User: The target is a HAD hydrolase-like protein from Ignavibacteriota.

Target sequence: MKEIKVIVFDLGNVLIPFDFEKIKTALNKIDMGMGDHYAQIFEKNKEYFKNFEKGKIIESDFISQNLKWLDNKFDGEKFCEIFSDMFELNEKTISLLPRLKKYYRLILLSNTNSIHKKFGWEKYEFLCYFEKLILSHEVGALKPEKEIYNAVMDFTRESATSHLFIDDIYDYAAAAKKLGWDAIHFKNYEMLVDELKDRNIFVNI

Starting antibody Fv: VH: EVQLLESGGGLVQPGGSLRLSCAASGFTFSGYIMNWVRQAPGKGLEWVSSIEDITDDIYYADSVKGRFTISRDNSKNTLYLQMNSLRAEDTAVYYCAGQDLVYLKHVWGQGTTVTVSS VL: DIQMTQSPSSLSASVGDRVTITCRSSQRVSTSLNWYQQKPGKAPKLLIFVASNLRSGVPSRFRGSGSETDFTLTISGLQPEDSATYYCQQDFSLPITFGGGTKVEIK

In silico complex, binder last:
């Protein structure tokens, strides 16, 4: 049995569920139909948004482009607030972090961007339990690309078999397994606790 | 405003019993790990007992095991400590304290004094 | 049981001074170490959690550091309101234990 030393958490939908409908609702309050329009812009321009998550687009250029798409109806600060107001806390799963930190190194691995970090989630106190945040826009690579998982291992200096990855997206968990990590395809808190118990990864207070 | 208020302290003879209560307000009580911590006159802090937020698992210091019982009633937002077979060394100010591991909130009551004396 | 040893037991310093309080555990506690401030007749107040994280609303002159067995609370630019007794506390394993306290007085 390989000894797990590092537990790597996804952020979105594992620790902080997100809901694009909040963005659409906020935009529709400013101008009727704007939220639906923005959803169409996102669908049409997926590669552009992925490039922002890779840090390949300067933040000010991203803001300017989105403001143009939204007919310049408000300033950049307001855009960043709306764009980032979509997160909630998965309180039960978050409560595992201080228990796990007693015995395991905790690393966060997230596809995210500089605006969501600054205006959305960097304020959350539970981030103190993570030794390192490995973020797509800082690495220049996304899950499931090998390079972002390698950035985790470059930091931890542990063997691949010492890593357990928890992510709600099957392909991202599968990519970690191809590199020799263990992985859990996260569905909910109760399933996660069962999967951890099966690996003898449950800590008492 | 977040508050914890202890009550039930007093003067009691050795071998006697007291029940401490801790009333919570201004926060979601069921989401907190709850603790009793005591401080003897002129002494430091001593942990007494804990009750978990999710599992309701209960823990005691060795000095009180078998004599003290912690419990909580989430419907009344109240923590209890039943103290039996009291000894002189149980004389202390008893604090109720809560913590939330998600939002990292901590709250302490002002304490209630228990004096065990013949 | 994990014993927590604080040093010094008391100190006296002037406003503006830098003071340092140490806490050593008898066993490894990783970063599961908290610091509390207690003024006479009052309940303890959490200052620092997880060894080095400043609680919201606590002045930035307070700093926690250390891991494993050796921990330090530093107050840079001591203020009159910092006169208090300070306690370290481990929550790595049961029983939860506190240090013996360090009384800080202003001269």
């Amino acid at each position: 049995m390989k000894e797990i030393k590092v537990i790597v958490f996804d952020l979105g939908n594992v620790l902080i569920p997100f809901d694009f409908e909040k963005i659409k609702t906020a935009l529709n309050k400013i101008d009727m139909g704007m939220g639906d329009h923005y959803a169409q812009i996102f669908e049409k321009n997926k590669e552009y948004f992925k490039n922002f998550e890779k840090g390949k687009i300067i933040e000010s250029d991203f803001i300017s482009q989105n403001l143009k798409w939204l007919d310049n109806k408000f300033d950049g600060e307001k855009f960043c607030e709306i764009f980032s107001d979509m997160f909630e806390l998965n309180e039960k799963t978050i409560s595992l972090l201080p228990r796990l930190k007693k015995y395991y190194r905790l690393i966060l691995l997230s596809n995210t961007n500089s605006i969501h970090k600054k205006f959305g989630w960097e304020k959350y106190e539970f981030l103190c339990y993570f030794e390192k945040l490995i973020l797509s826009h800082e690495v220049g690579a996304l899950k499931p690309e090998k390079e972002i998982y390698n950035a985790v291992m470059d930091f931890t200096r542990e063997s691949a078999t010492s890593h357990l990855f928890i992510d709600d997206i099957y392909d991202y968990a599968a990519a970690a397994k191809k590199l020799g990590w263990d992985a859990i395809h996260f569905k909910n808190y109760e399933m996660l606790v069962d999967e951890l118990k099966d690996r003898n990864i449950f800590v008492n207070i | 405003e977040v508050q914890l208020l202890e009550s039930g302290g007093g003067l009691v003879q050795p071998g006697g019993s007291l029940r401490l209560s801790c009333a919570a307000s201004g926060f979601t009580f069921s989401g907190y790990i709850m603790n009793w911590v005591r401080q003897a006159p002129g002494k430091g802090l001593e942990w007494v007992s804990s009750i978990e937020d999710i599992t309701d698992d209960i823990y005691y210091a060795d000095s009180v095991k078998g004599r003290f019982t912690i419990s909580r009633d989430n419907s009344k937002n109240t923590l209890y400590l039943q103290m039996n077979s009291l000894r002189a060394e149980d004389t202390a100010v008893y604090y109720c304290a809560g913590q939330d591991l998600v939002y990292l909130k901590h709250v302490w009551g002002q304490g209630t004094t228990v004096t065990v004396s013949s | 049981d994990i014993q927590m040893t604080q040093s010094p037991s008391s100190l006296s310093a002037s406003v503006g001074d830098r003071v340092t309080i140490t806490c050593r555990s008898s066993q490894r506690v990783s970063t599961s170490l908290n610091w509390y401030q207690q003024k006479p007749g009052k309940a303890p107040k959490l200052l620092i959690f997880v060894a080095s994280n400043l609680r919201s609303g606590v002045p930035s002159r307070f700093r926690g550091s250390g891991s494993e067995t050796d921990f330090t609370l530093t107050i840079s630019g001591l203020q009159p309101e910092d006169s208090a007794t300070y306690y370290c506390q481990q929550d790595f394993s049961l029983p939860i234990t506190f240090g013996g306290g360090t009384k800080v007085e202003i001269k």

Expert: All structures and binding changes here come from computational prediction, not from laboratory measurement.

User: Numbering sequentially along each chain, with H: for heavy, L: for light and no prefix for the target, how does the L:Ser32Asp mutant rank against the starting sequence?

Expert: Far above it in predicted binding. In CDR-L1, L:Ser32 only grazes Lys102, whereas aspartate forms salt bridges with Lys101 and Lys102. Placing a negative charge beside these lysines probably drives the gain. L:Thr31 also gains a hydrogen bond to Lys101, and H:Leu101 a backbone hydrogen bond to Tyr129. This mutant becomes the parent sequence.

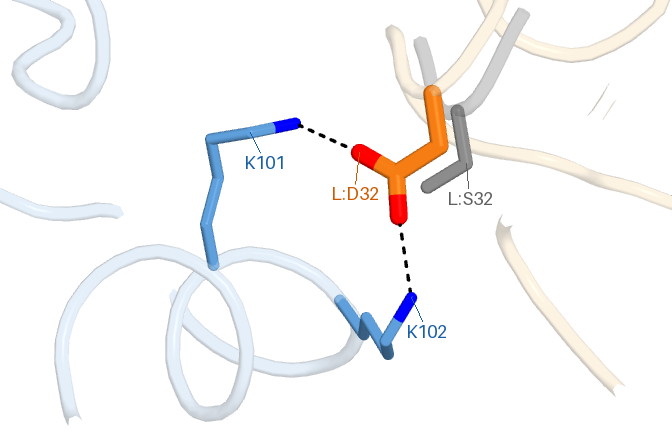
L:Ser32Asp beside Lys101 and Lys102, with the old side chain gray, the new one orange and target residues blue. Each close-up shows one of several predicted models, with close polar atoms joined by dashes; some don't hold up in repeat predictions, and the text doesn't count them.

User: Is the mutant with H:Glu52Tyr and H:Val102Ile a better binder than the parent sequence?

Expert: No, it is predicted to be far poorer. In CDR-H2, tyrosine trades the salt bridge with Arg99 for packing on Ile205. In CDR-H3, H:Val102 nestles against Glu91, Ile94 and Ser95; isoleucine leaves Ser95 and reaches Leu89, Tyr124 and Phe126. H:Leu101 loses its hold on Pro98 and Tyr129. Either the lost charge pair or the apparent loop shift could be responsible.

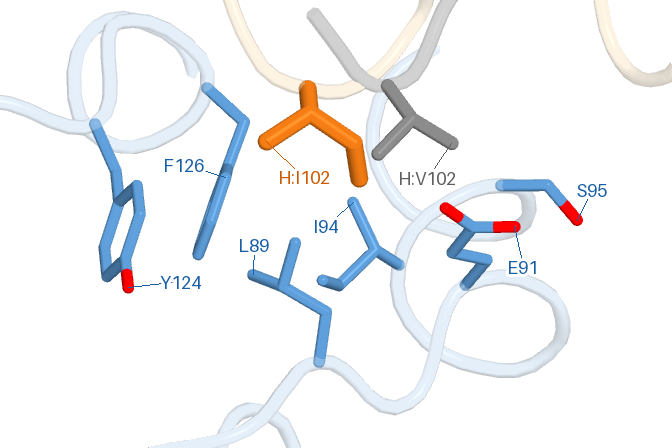
H:Val102Ile with Leu89, Glu91, Ile94, Ser95, Tyr124 and Phe126.

User: How does binding shift, if at all, with H:Val102Tyr and L:Asp91Tyr?

Expert: It shifts sharply downward in the prediction, with no reliable binding arrangement. The parent sequence has valine against the Glu91–Ser95 helix and a backbone hydrogen bond between CDR-L3's L:Asp91 and Lys102. A bulky ring might crowd either site.

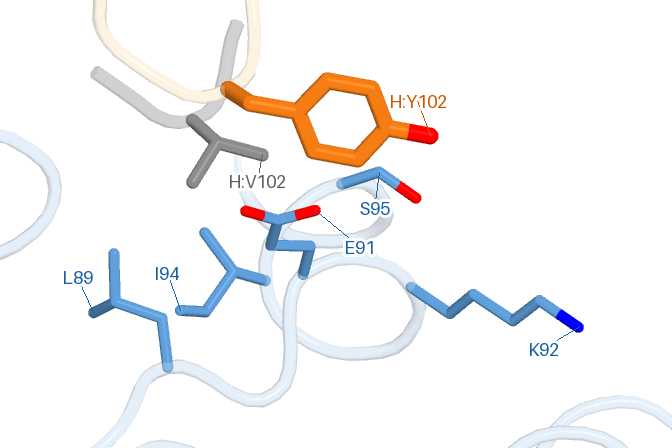
H:Val102Tyr with Leu89, Glu91, Lys92, Ile94 and Ser95.

User: Do H:Ile54Leu and L:Leu94Tyr sacrifice binding strength?

Expert: No, predicted strength improves, and both enter the parent sequence. In CDR-H2, H:Ile54 brushes Ser95, and leucine brushes Arg99 as well. L:94, in CDR-L3, has no stable contact before or after. Such faint contacts don't explain the gain.

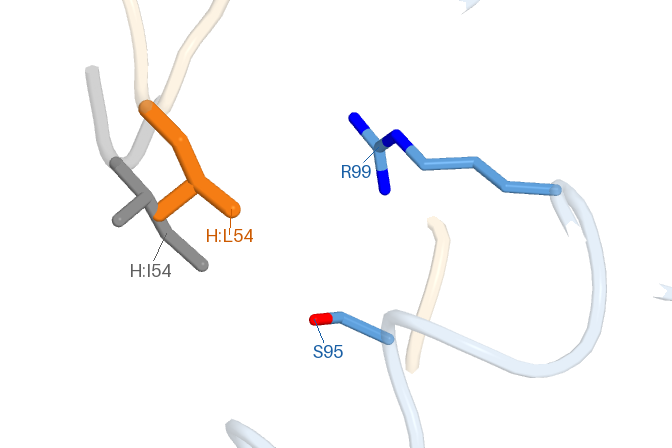
H:Ile54Leu near Ser95 and Arg99.

User: Does combining H:Leu54Ile, H:Leu104Ile, L:Thr31Asn and L:Tyr94Ala improve binding, or is it a liability?

Expert: It's a predicted liability. Isoleucine at H:104 in CDR-H3 still packs against Glu125 and Tyr129, and asparagine at L:31 still hydrogen-bonds to Lys101. With so little change in contacts, the loss may come from removing H:Leu54 and L:Tyr94, which arrived together with a gain.

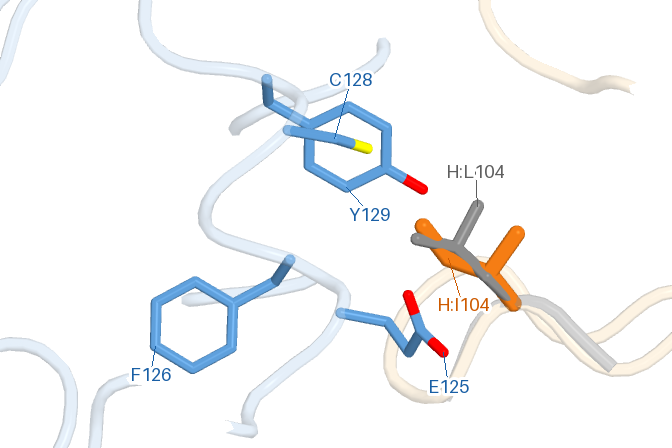
H:Leu104Ile with Glu125, Phe126, Cys128 and Tyr129.

User: Do H:Glu52Asp and L:Ser93Asp make the antibody stickier?

Expert: No, it is predicted to be about equally sticky, and neither is kept. The shorter acid at H:52 still pairs with Arg99, although neighboring H:Asp53 loses its own salt bridge to that arginine. L:93 makes no lasting contact either way.

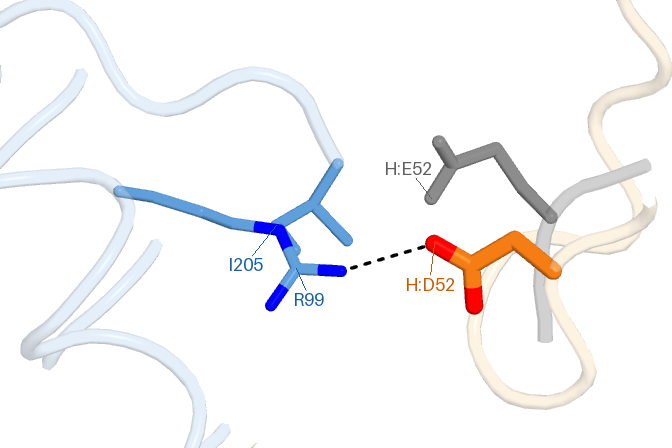
H:Glu52Asp with Arg99 and Ile205.

User: Where does the mutant with H:Leu101Tyr, H:Val102Leu, H:Leu104Glu and L:Tyr94Met rank?

Expert: Far below the parent sequence, with no dependable complex predicted. The heavy-chain substitutions all alter CDR-H3's hydrophobic contacts: H:Leu101 on Pro98, H:Val102 on Ile94 and H:Leu104 on Tyr129. Extra bulk could disrupt that fit, and the new glutamate could repel Glu125.

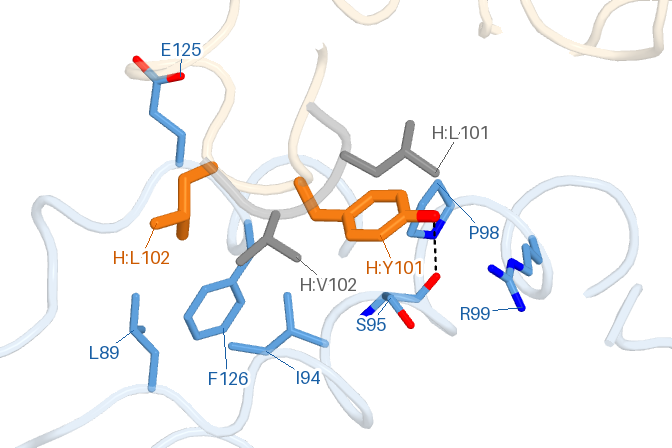
H:Leu101Tyr and H:Val102Leu with Leu89, Ile94, Ser95, Pro98, Arg99, Glu125 and Phe126.

User: Do H:Leu101Glu and L:Phe92Thr give a better binder?

Expert: No, the prediction is a far poorer one, without a clear placement on the target. Glutamate puts a charge where leucine covers nonpolar Pro98. Threonine removes the CDR-L3 ring that lies against Lys102 and Tyr103. Lost hydrophobic packing at either site is a plausible cause.

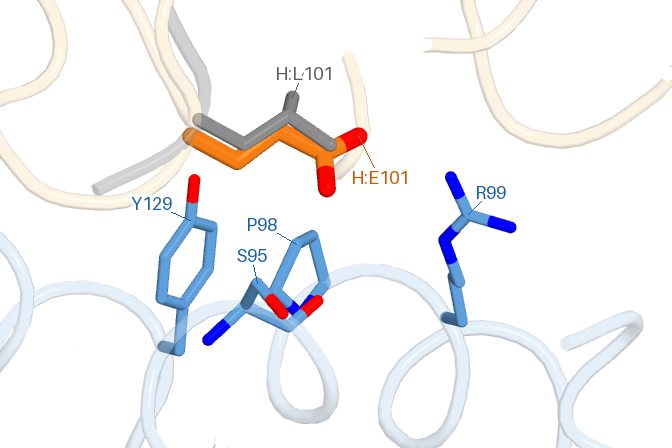
H:Leu101Glu with Ser95, Pro98, Arg99 and Tyr129.

User: Does binding shift with H:Met34Leu alone?

Expert: It doesn't shift appreciably in the prediction, so the parent sequence stays. This CDR-H1 position makes no consistent target contact with either hydrophobic side chain.

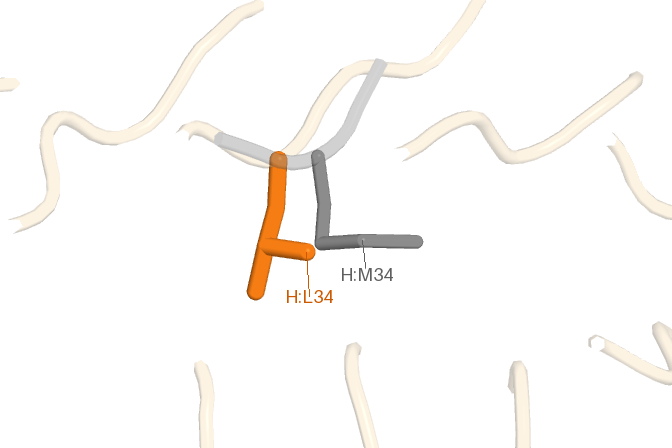
H:Met34Leu, with no target residue close enough to draw.

User: Do H:Leu101Tyr, L:Asp32Tyr, L:Asn53Tyr and L:Phe92Arg sacrifice strength?

Expert: Yes, a great deal of predicted strength is lost, and no trustworthy complex emerges. L:32 gives up the acid that pairs with Lys101 and Lys102, while arginine at L:92 brings positive charge toward those lysines. The contacts of H:Leu101 with Pro98 and L:Asn53 with Cys128 are also at stake, so blame can't be assigned.

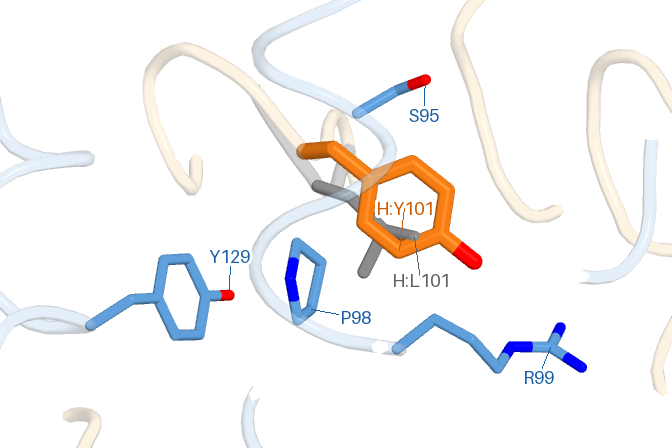
H:Leu101Tyr with Ser95, Pro98, Arg99 and Tyr129.

User: Are H:Leu104Tyr and L:Ser30Asn an improvement or a liability?

Expert: A large predicted liability, leaving the antibody's position uncertain. Tyrosine may be too big for leucine's place against Glu125 and Tyr129. L:Ser30 only skims Lys101 and Lys102, making it the less likely cause, though it isn't tested separately.

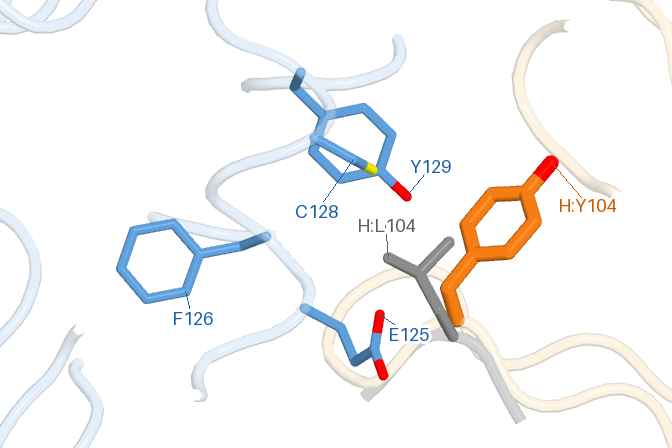
H:Leu104Tyr with Glu125, Phe126, Cys128 and Tyr129.

User: Is the mutant with H:Met34Leu, H:Gln99Leu, L:Asp32Ser and L:Tyr94Glu stickier?

Expert: No, it is modelled as far less sticky, with no settled binding mode. Of these positions, only L:32 steadily contacts the target, and serine cannot form its salt bridges. Yet the starting sequence does dock with serine there, so other substitutions probably contribute.

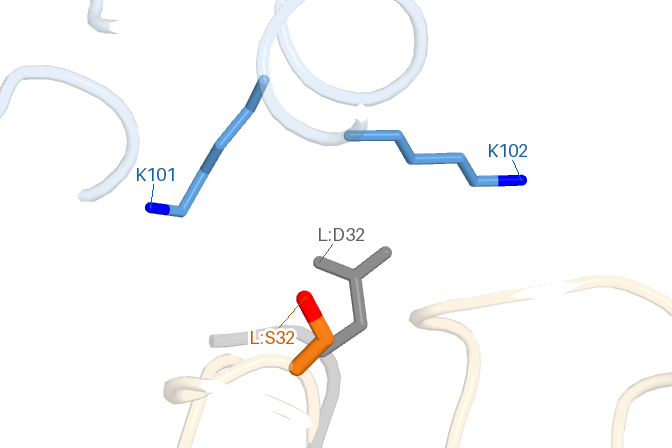
L:Asp32Ser beside Lys101 and Lys102.

User: How should the mutant with H:Val102His and L:Asp91Val be ranked?

Expert: Far below the parent sequence, with no credible complex predicted. Histidine puts a larger, polar ring where valine meets Ile94. Valine at L:91 removes an acid near Lys102 and might disturb the backbone hydrogen bond there. Their effects can't be separated.

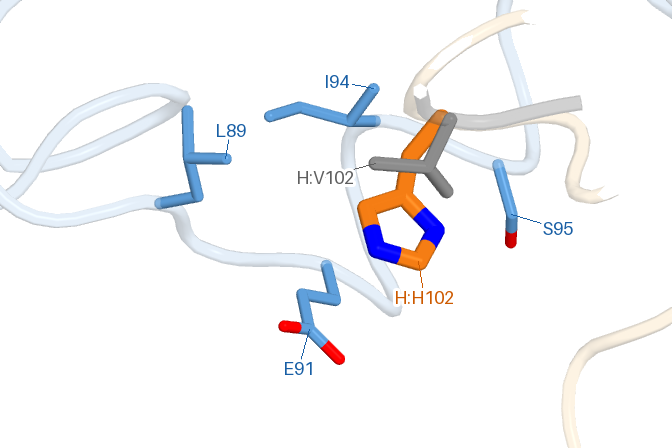
H:Val102His with Leu89, Glu91, Ile94 and Ser95.

User: Does H:Val102Leu alone make a better binder?

Expert: No, it is predicted to be far poorer, and it cannot be placed reliably. Leucine is hydrophobic like valine, but longer and branched further out. This suggests a tight fit against Glu91, Ile94 and Ser95, consistent with the losses in the mutants carrying isoleucine, tyrosine or histidine here.

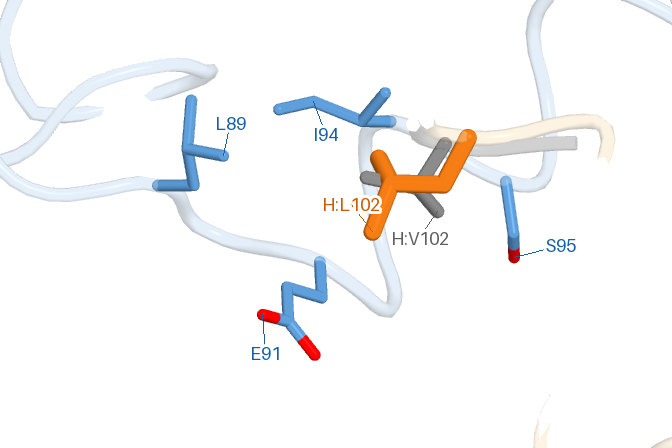
H:Val102Leu with Leu89, Glu91, Ile94 and Ser95.

User: Which way does binding shift with L:Phe49Tyr and L:Asn53Tyr?

Expert: Predicted binding barely moves, and neither is adopted. Framework position L:49 exchanges packing on Cys128 for a hydrogen bond to Glu125. In CDR-L2, tyrosine at L:53 rests on Cys128 as asparagine does, and H:Leu104 now touches it too. This patch seems to tolerate the changes without rewarding them.

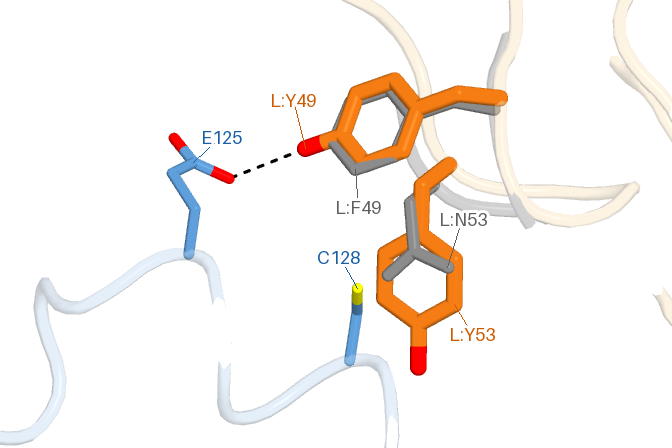
L:Phe49Tyr and L:Asn53Tyr with Glu125 and Cys128.

User: Do H:Met34Leu, H:Asp100His, L:Arg55Lys and L:Ser93Asp cost any strength?

Expert: No, predicted strength improves, and all four join the parent sequence. None of these positions holds a stable target contact before or after, so the contacts offer no explanation. H:Met34Leu is neutral alone and L:Ser93Asp appears in a neutral pair, which hints at the other substitutions without establishing their role.

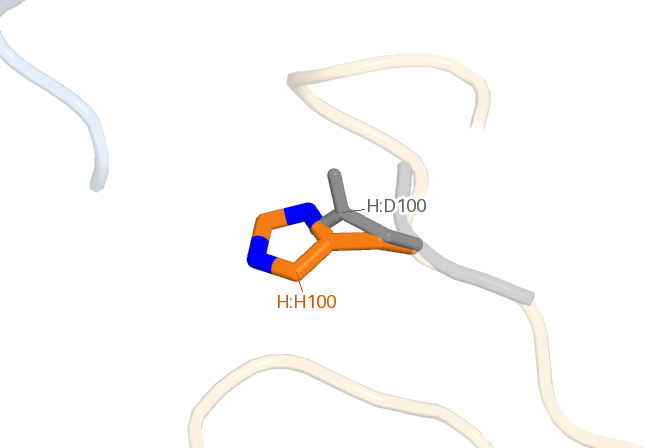
H:Asp100His, with no target residue close enough to draw.

User: Do H:Asp53Glu, H:Gln99Glu, H:His106Asp and L:Tyr94Glu help binding or hinder it?

Expert: They are predicted to hinder it, so the parent sequence stands. H:53 loses its salt bridge with Arg99 despite keeping its charge, and the other new acids find no steady partner. That salt bridge also disappears in the neutral mutant carrying H:Glu52Asp, so unpaired charge or the removal of L:Tyr94 may contribute.

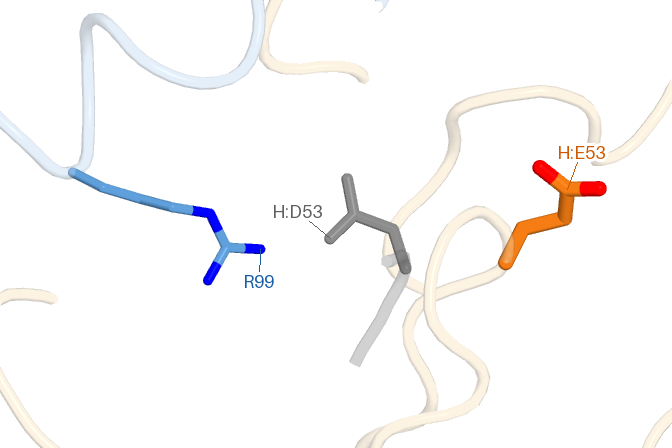
H:Asp53Glu near Arg99.

User: Which design is best overall, and what does this target want?

Expert: The best carries H:Met34Leu, H:Ile54Leu, H:Asp100His, L:Ser32Asp, L:Arg55Lys, L:Ser93Asp and L:Leu94Tyr. It is predicted to bind far better than the starting sequence, with a confidently modelled interface.

Final sequence: VH: EVQLLESGGGLVQPGGSLRLSCAASGFTFSGYILNWVRQAPGKGLEWVSSIEDLTDDIYYADSVKGRFTISRDNSKNTLYLQMNSLRAEDTAVYYCAGQHLVYLKHVWGQGTTVTVSS VL: DIQMTQSPSSLSASVGDRVTITCRSSQRVSTDLNWYQQKPGKAPKLLIFVASNLKSGVPSRFRGSGSETDFTLTISGLQPEDSATYYCQQDFDYPITFGGGTKVEIK

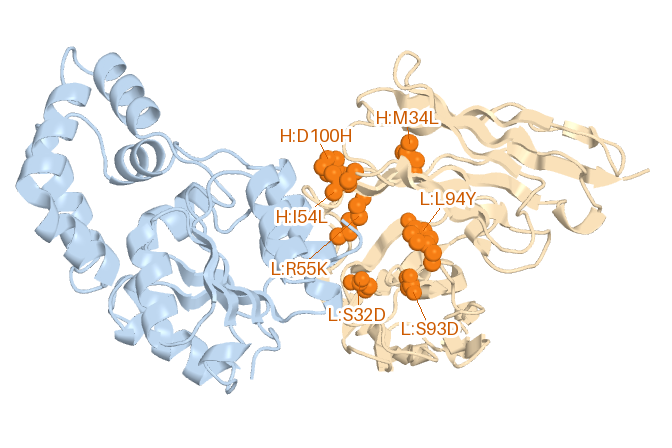
The whole final complex, with the target pale blue, the antibody pale orange and side chains that differ from the start as orange spheres.

The predictions favor acids placed directly against the target's basic residues. The clearest case is L:Asp32 with Lys101 and Lys102, surrounded by hydrogen bonds from L:Arg28, L:Thr31, L:Asp91 and L:Phe92, whose ring also packs on Lys102 and Tyr103. H:Glu52 and H:Asp53 pair with Arg99, and aspartate appears tolerated at H:52.

They also favor keeping CDR-H3's close hydrophobic fit: H:Leu101 on Pro98, the small H:Val102 against Glu91, Ile94 and Ser95, and H:Leu104 on Glu125 and Tyr129. H:Tyr103, never substituted, packs on Leu89 and hydrogen-bonds to Glu91.

Above all, the predictions argue against enlarging H:Val102. Mutants with rings or charges at H:101 or H:104, without the acid at L:32 or the ring at L:92, or with several unpaired acids also fare worse, though always with other substitutions present.